A binder that docks against exposed β-strands must compete with water for backbone hydrogen bonds, while accommodating the hydrophobic and charged side chains around them. A site of strands and loops on a TOBE domain-containing protein from Sulfurimonas sp. poses this problem.

The target sequence is: MNSIKTQITSISTLNNLNIIESKTHNDTLTMMSLDLPESLKKDSLVKLAIKPTNIMLAKEKIGAFSCENRLEAKIINIEKGELLCSITVEYLQSTLEAIITLNAANSMQLKVNEDITLLIKASDIYIKEILSAGELL

The starting design is a 77-residue minibinder: MSEKAKRKVKRFKRMAQLSANAFRNASSPDWKLLVIHLFGQPVNFLYSVLEDGLITQKQYDELVEEYIKPVEKLFQQ

Co-folded model of the target and the binder:
């Protein structure tokens, strides 16, 4: 499972929907959740999780775009299957996997060592673990 | 079951119940569809608890039957 360590910067709640913002050294991330763990607060350290099939890849930077989670990464491995392609990227100290169709990977002409933008919807990120009180939580 | 496992299972149960309640209380079809989409979060969370070795396969299967499948049936109404 893909994970990224972040620090919570804000939590906004309306009608059981929580919009949670967090940061890494390089980026701000936004997620949607119905669950708000009791121990989660501003400044909590967390691991966020993302399914490989929920990561979109882009080669070019685009202006305004509703997908708020834009992470700049580098391709370190490409594994082509019959219908699918696994793209392994490095983002800060994390290794992440994106799974796309083979046709998409070929059309984009993806290459190892290429810079790539990860696009991840706020609804596709969740909190796997709260780290700020250590692993006892 | 370890204390860490108990806390994570308790959180999973809460996530599943919140999803079911949010679906029942949703005022529009679009809210219902959002709740269905977000239910992927508790499903993936429980699988990660199994993957981390905090619960057994038998415990995982029982939690799926008791907490995931009833919510999936609710979504099909």
């Amino acid at each position: 499972m893909n994970s990224i360590k972040t620090q919570i910067t804000s939590i906004s709640t309306l009608n059981n929907l929580n919009i949670i913002e967090s940061k890494t050294h390089n980026d701000t991330l936004t997620m949607m959740s119905l669950d708000l763990p009791e121990s989660l607060k501003k400044d909590s350290l967390v691991k966020l999780a993302i399914k490989p099939t929920n990561i979109m890849l882009a080669k070019e930077k685009i202006g305004a775009f509703s997908c708020e989670n834009r992470l700049e990464a580098k391709i370190i491995n490409i594994e082509k299957g019959e219908l699918l392609c696994s793209i392994t990227v490095e983002y800060l100290q994390s290794t992440l996997e994106a799974i796309i169709t083979l046709n998409a990977a070929n059309s984009m002409q993806l290459k190892v060592n290429e810079d790539i933008t990860l696009l991840i919807k706020a609804s596709d990120i969740y909190i796997k673990e709260i780290l700020s009180a250590g692993e006892l939580l | 079951m370890s204390e860490k496992a108990k806390r994570k299972v308790k959180r999973f149960k809460r996530m599943a119940q919140l999803s079911a309640n949010a679906f029942r209380n949703a005022s529009s079809p679009d809210w219902k569809l959002l709740v269905i989409h977000l239910f992927g979060q508790p499903v993936n969370f429980l699988y990660s608890v199994l993957e981390d070795g905090l619960i057994t396969q038998k415990q995982y299967d029982e939690l799926v039957e008791e907490y995931i499948k009833p919510v999936e049936k609710l979504f099909q109404q």

Every verdict on binding here, like every structure, comes from prediction rather than measurement.

On the binder's first helix, Arg11, Arg14, Met15 and Leu18 gather around target Asp35. On its second, Leu38 rests against target Leu34 and Ser123, Gln41 hydrogen bonds to the target backbone, and Asn44 and Phe45 meet target Tyr126. Each trial alters the parent, the best design so far.

Trial 1 changes arginine 11 to leucine and leucine 38 to phenylalanine, and predicted binding is greatly reduced. The binder cannot be placed reliably, so explanations rest on the old contacts. Leucine cannot keep Arg11's salt bridge with target Asp35, and phenylalanine may be too bulky beside target Leu34 and Ser123.

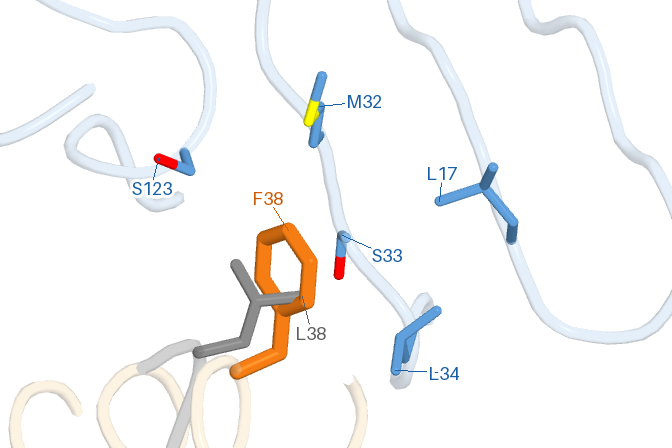
Leucine 38 to phenylalanine, with the old side chain in gray, the new one in orange, and target residues including Met32, Leu34 and Ser123 in blue. Only one of the repeated predictions is pictured each time, with dashes for its possible hydrogen bonds; the discussion ignores those that don't recur across predictions.

Trial 2 combines lysine 4 to glutamate, arginine 7 to proline and phenylalanine 45 to alanine. The modelled interface deteriorates. Position 4 loses its salt bridge with target Glu129, and alanine scarcely reaches target Tyr126, where the ring used to lie. Proline may also disturb the first helix, whose Lys8 and Arg11 lose contacts.

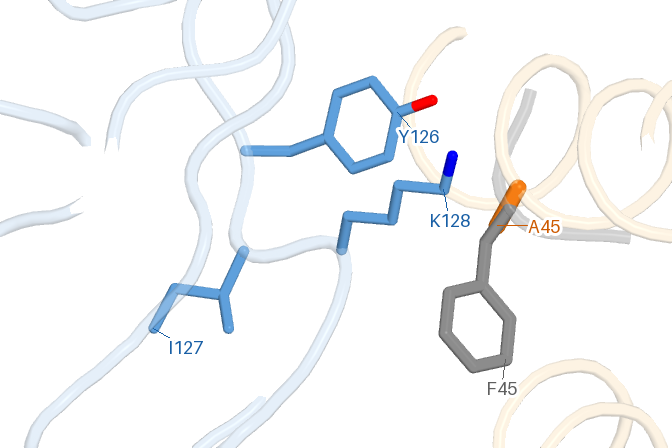
Phenylalanine 45 to alanine, beside target Tyr126, Ile127 and Lys128.

In trial 3, arginine 14 to tyrosine, leucine 38 to phenylalanine and glutamine 41 to asparagine are together strongly disfavored by the calculation. No dependable complex emerges. Tyrosine removes a charge paired with target Asp35, phenylalanine again adds bulk, and asparagine may be too short to reach the backbone of target Met32, Ser123 and Ile125.

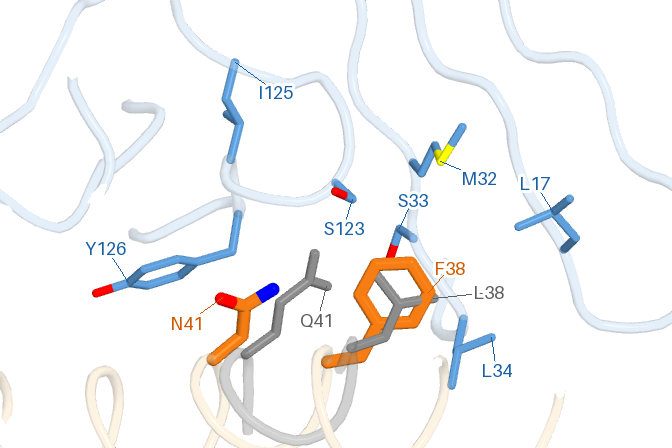
Leucine 38 to phenylalanine and glutamine 41 to asparagine, near target Met32, Leu34, Ser123 and Ile125.

Trial 4, arginine 11 to serine with glutamine 41 to glutamate, is expected to give a weaker binder. Its placement is uncertain. Serine cannot form a salt bridge with target Asp35, and glutamate, though shaped like glutamine, lacks the amide hydrogens that backbone carbonyls accept. Either loss could matter.

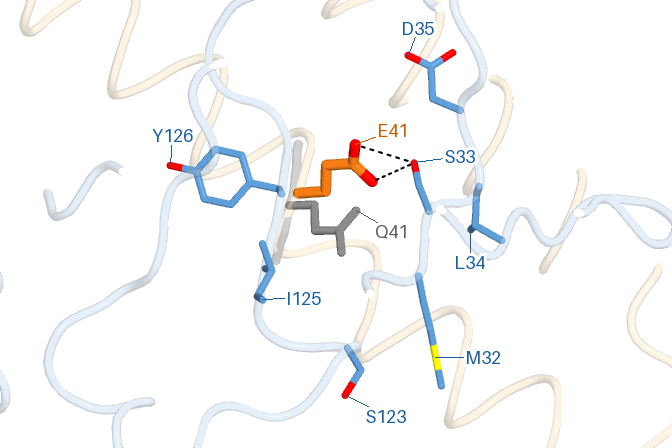
Glutamine 41 to glutamate, among target Met32, Ser123, Ile125 and Tyr126.

Trial 5 introduces leucine 18 to lysine, leucine 38 to glutamine and glutamine 41 to asparagine. Predicted binding is sharply reduced, and the docking is unresolved. A polar group replaces the leucine against target Leu34 while the neighboring amide shortens. Both are plausible costs, but neither can be separated from the change beside target Asp35.

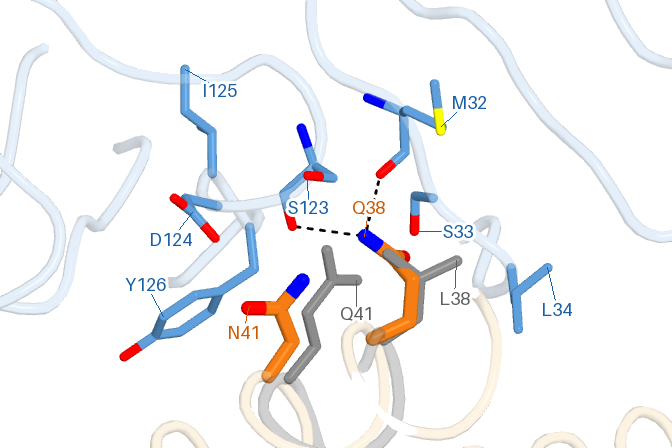
Glutamine 41 to asparagine and leucine 38 to glutamine, with target Met32, Leu34, Ser123 and Ile125.

With arginine 11 to phenylalanine and serine 48 to glutamine, trial 6 is disfavored by the calculation. The ring keeps arginine's contact with target Pro37, but neither its salt bridge with Asp35 nor its hydrogen bond to the Ile127 backbone. Binder Gln48 reaches target Met1 and Lys128, while binder Asp52 loses its salt bridge with that lysine. The added packing apparently does not repay the lost polar interactions.

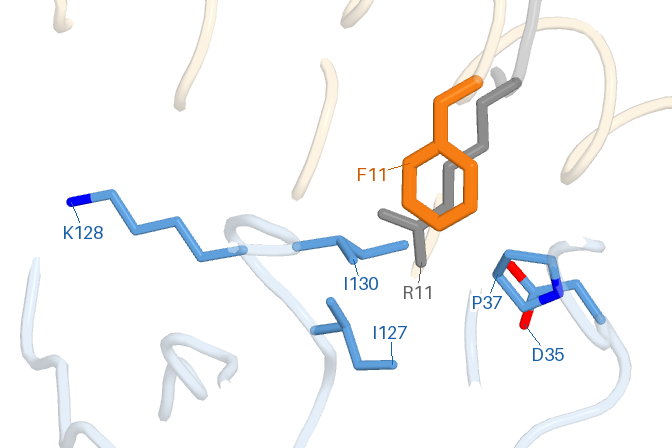
Arginine 11 to phenylalanine, near target Asp35, Pro37 and Ile127.

Trial 7 changes asparagine 44 to aspartate and phenylalanine 45 to tyrosine, and the modelled interface improves. Asparagine already lies against target Lys51, and aspartate turns that contact into a salt bridge with little change of shape, also touching target Met1. Tyrosine keeps a ring against target Tyr126 and extends to Lys128. Either may contribute, and both pass into the new parent.

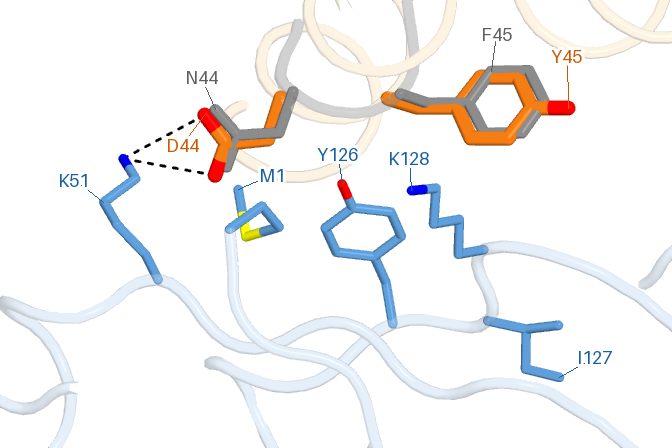
Asparagine 44 to aspartate and phenylalanine 45 to tyrosine, with target Met1, Lys51, Tyr126 and Lys128.

In trial 8, leucine 18 to isoleucine and leucine 34 to histidine reduce predicted binding. The contacts explain little: Ile18 actually adds packing against target Asn16 and Leu34, and binder His34 grazes target Met32 as its predecessor does. The visible loss lies elsewhere, between binder Asp44 and target Met1.

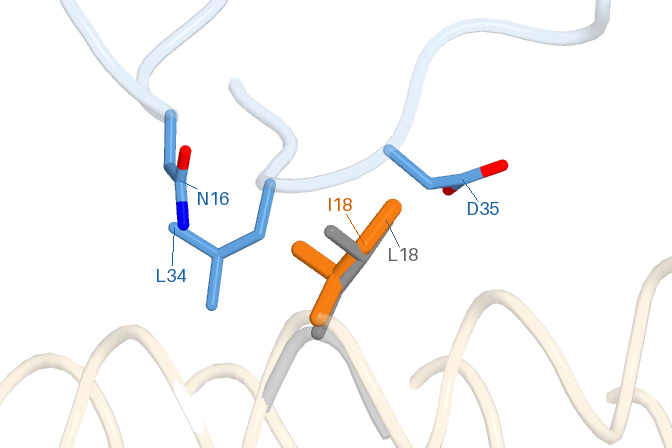
Leucine 18 to isoleucine, beside target Asn16, Leu34 and Asp35.

Trial 9 pairs leucine 34 to methionine with valine 35 to glycine, and a weaker binder is expected. Both binder positions only skim the target before and after, so the contacts offer no clear cause. Glycine's flexibility may destabilize the second helix.

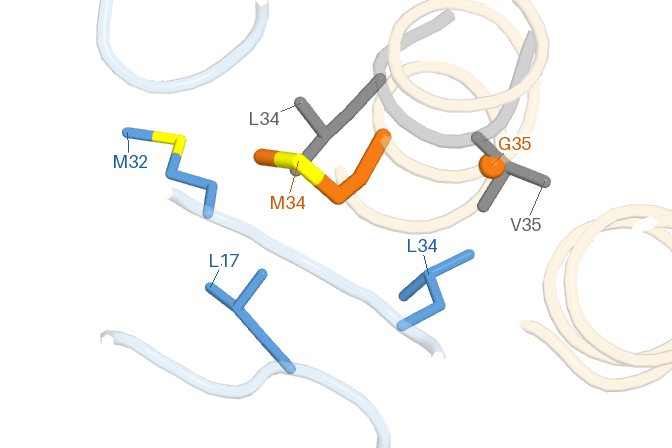
Binder leucine 34 to methionine and valine 35 to glycine, near target Leu17, Met32 and Leu34.

Trial 10 makes the mutations histidine 37 to tyrosine and leucine 38 to aspartate. The calculation strongly disfavors them and yields no trustworthy arrangement. In the parent, His37 hydrogen bonds to target Ser123 and Asp124, and Leu38 nestles against target Met32, Leu34 and Ser123. Burying a carboxylate in this largely nonpolar spot is probably costly, and tyrosine may disrupt the hydrogen bonds.

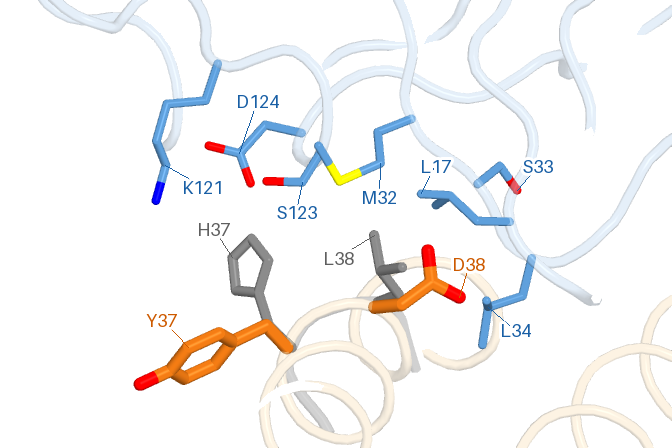
Leucine 38 to aspartate and histidine 37 to tyrosine, with target Met32, Leu34, Ser123 and Asp124.

With valine 35 to proline and glutamine 41 to isoleucine in trial 11, the modelled interface deteriorates. Isoleucine still touches target Tyr126, but its hydrocarbon side chain forfeits glutamine's bonds to the target backbone. Proline may distort the helix, which would fit the contacts lost by binder Trp31, His37 and Asp44.

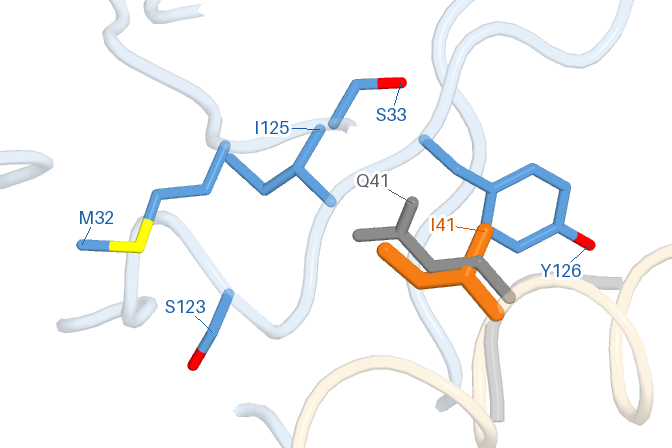
Glutamine 41 to isoleucine, among target Met32, Ser123, Ile125 and Tyr126.

Trial 12 changes methionine 15 to lysine and leucine 38 to tyrosine. A much weaker binder is expected, and its position on the target is unclear. Lysine seems compatible with nearby target Asp35, so suspicion falls on another large ring at position 38, although the trial does not isolate it.

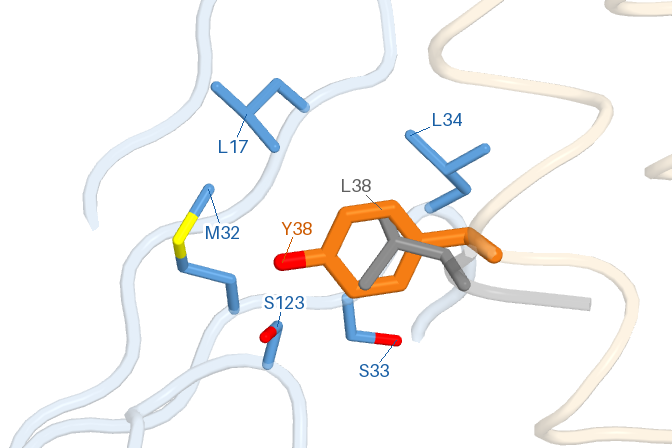
Leucine 38 to tyrosine, near target Leu17, Met32, Leu34 and Ser123.

In trial 13, histidine 37 to aspartate and aspartate 44 to asparagine leave predicted binding essentially unchanged, and the parent stays. Asp37 keeps a hydrogen bond to target Ser123 but not Asp124. Asn44 gives up the salt bridge with target Lys51 and gains a backbone hydrogen bond with Tyr126. That salt bridge therefore seems replaceable, at least in this combination.

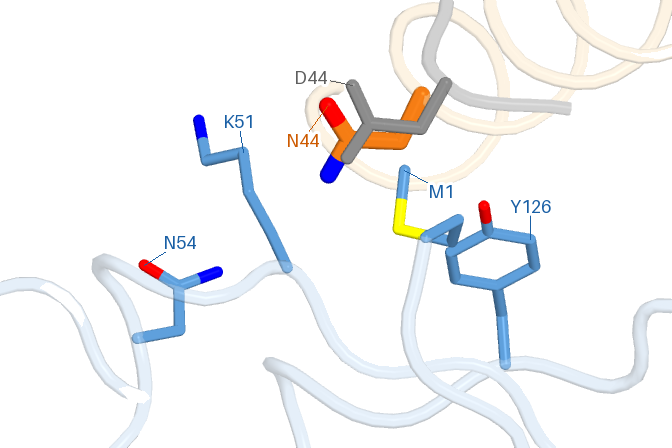
Aspartate 44 to asparagine, beside target Met1, Lys51 and Tyr126.

Trial 14, aspartate 30 to glutamine with histidine 37 to arginine, is favored by the calculation. Arginine replaces histidine's hydrogen bonds with a salt bridge to target Asp124, although it also approaches the like charge of target Lys121. Position 30 has no lasting contact either way, making the new charge pair the likelier cause. Both mutations are carried forward.

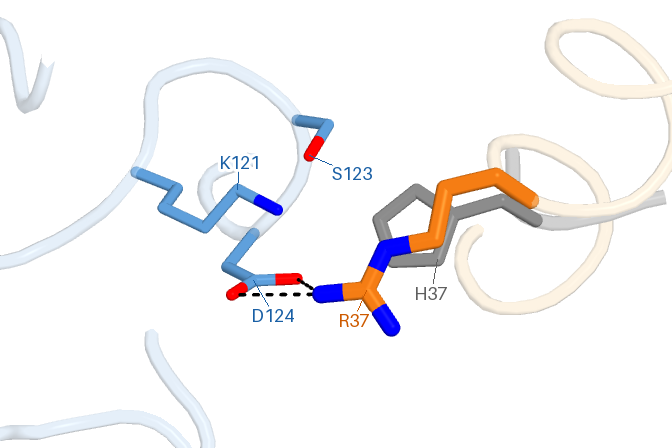
Histidine 37 to arginine, with target Lys121, Ser123 and Asp124.

Trial 15 combines phenylalanine 12 to leucine, leucine 18 to lysine and arginine 37 to lysine. Predicted binding is improved. Lys18 adds a salt bridge with target Asp35, and Lys37 keeps the one with target Asp124 without crowding Lys121, while position 12 stays off the interface. Better charge matching is a reasonable inference, and all three enter the parent. Lysine 18 also appears in trial 5, suggesting that its companions are the problem there.

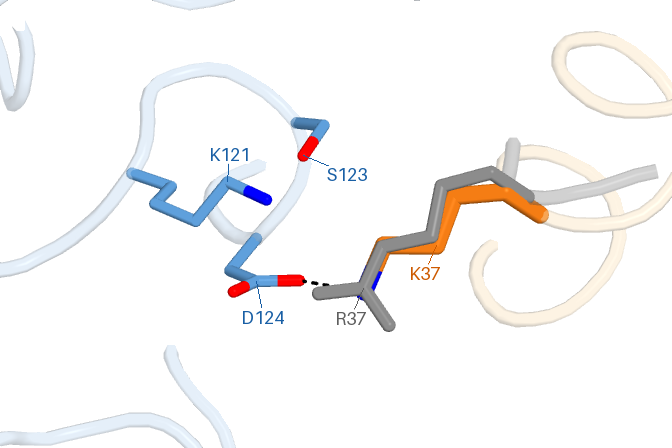
Arginine 37 to lysine, with target Lys121, Ser123 and Asp124.

Trial 16 changes lysine 4 to serine and glutamine 41 to arginine, and the modelled interface deteriorates severely. Neither residue at position 4 holds a target contact. Arg41 bonds to more of the target backbone than glutamine does, but loses target Ser33. Elsewhere, binder Lys18 loses its salt bridge with target Asp35, and binder Tyr45 its backbone hydrogen bond with target Tyr126. The longer side chain may fit only by shifting both helices.

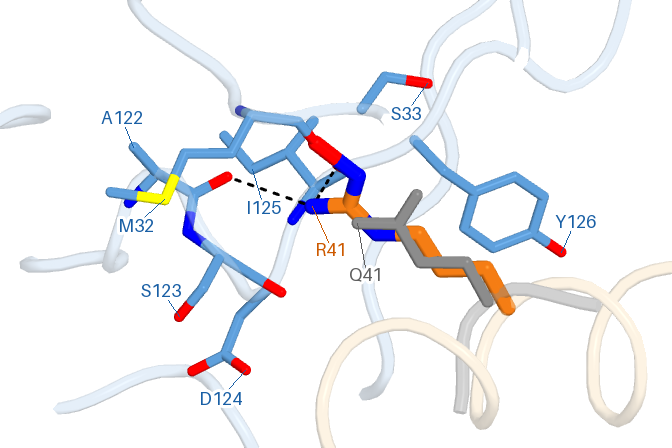
Glutamine 41 to arginine, among target Met32, Ser33, Ala122, Ser123 and Ile125.

The best design is that of trial 15, expected to be a much stronger binder than the start. It carries Leu12, Lys18, Gln30, Lys37, Asp44 and Tyr45.

Its sequence is: MSEKAKRKVKRLKRMAQKSANAFRNASSPQWKLLVIKLFGQPVDYLYSVLEDGLITQKQYDELVEEYIKPVEKLFQQ

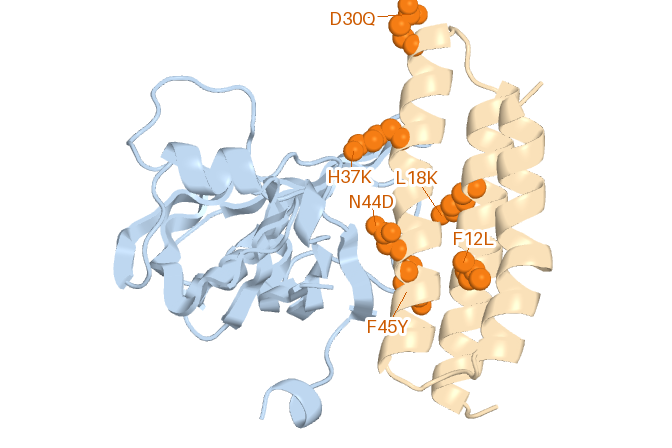
The final complex, with the target in pale blue, the binder in pale orange, and side chains that differ from the start as orange spheres.

Against this target, the predictions favor a closely fitted center flanked by complementary charges. At the center, binder Leu38 supplies a medium-sized aliphatic group for target Met32 and Leu34, and binder Gln41 a neutral amide long enough to reach the backbone. Every design replacing either is disfavored, though each also carries other mutations.

Around them, the calculation favors positive side chains at binder positions 11, 14 and 18 for target Asp35, lysine at 37 for target Asp124, and an aromatic ring at 45 for target Tyr126. Binder Asp44 and Asp52 pair with target Lys51 and Lys128, although asparagine can serve at 44. The predictions argue against aromatic or polar residues at 38, altered length or charge at 41, removing arginines that face target Asp35 and, more tentatively, putting proline or glycine into the helices.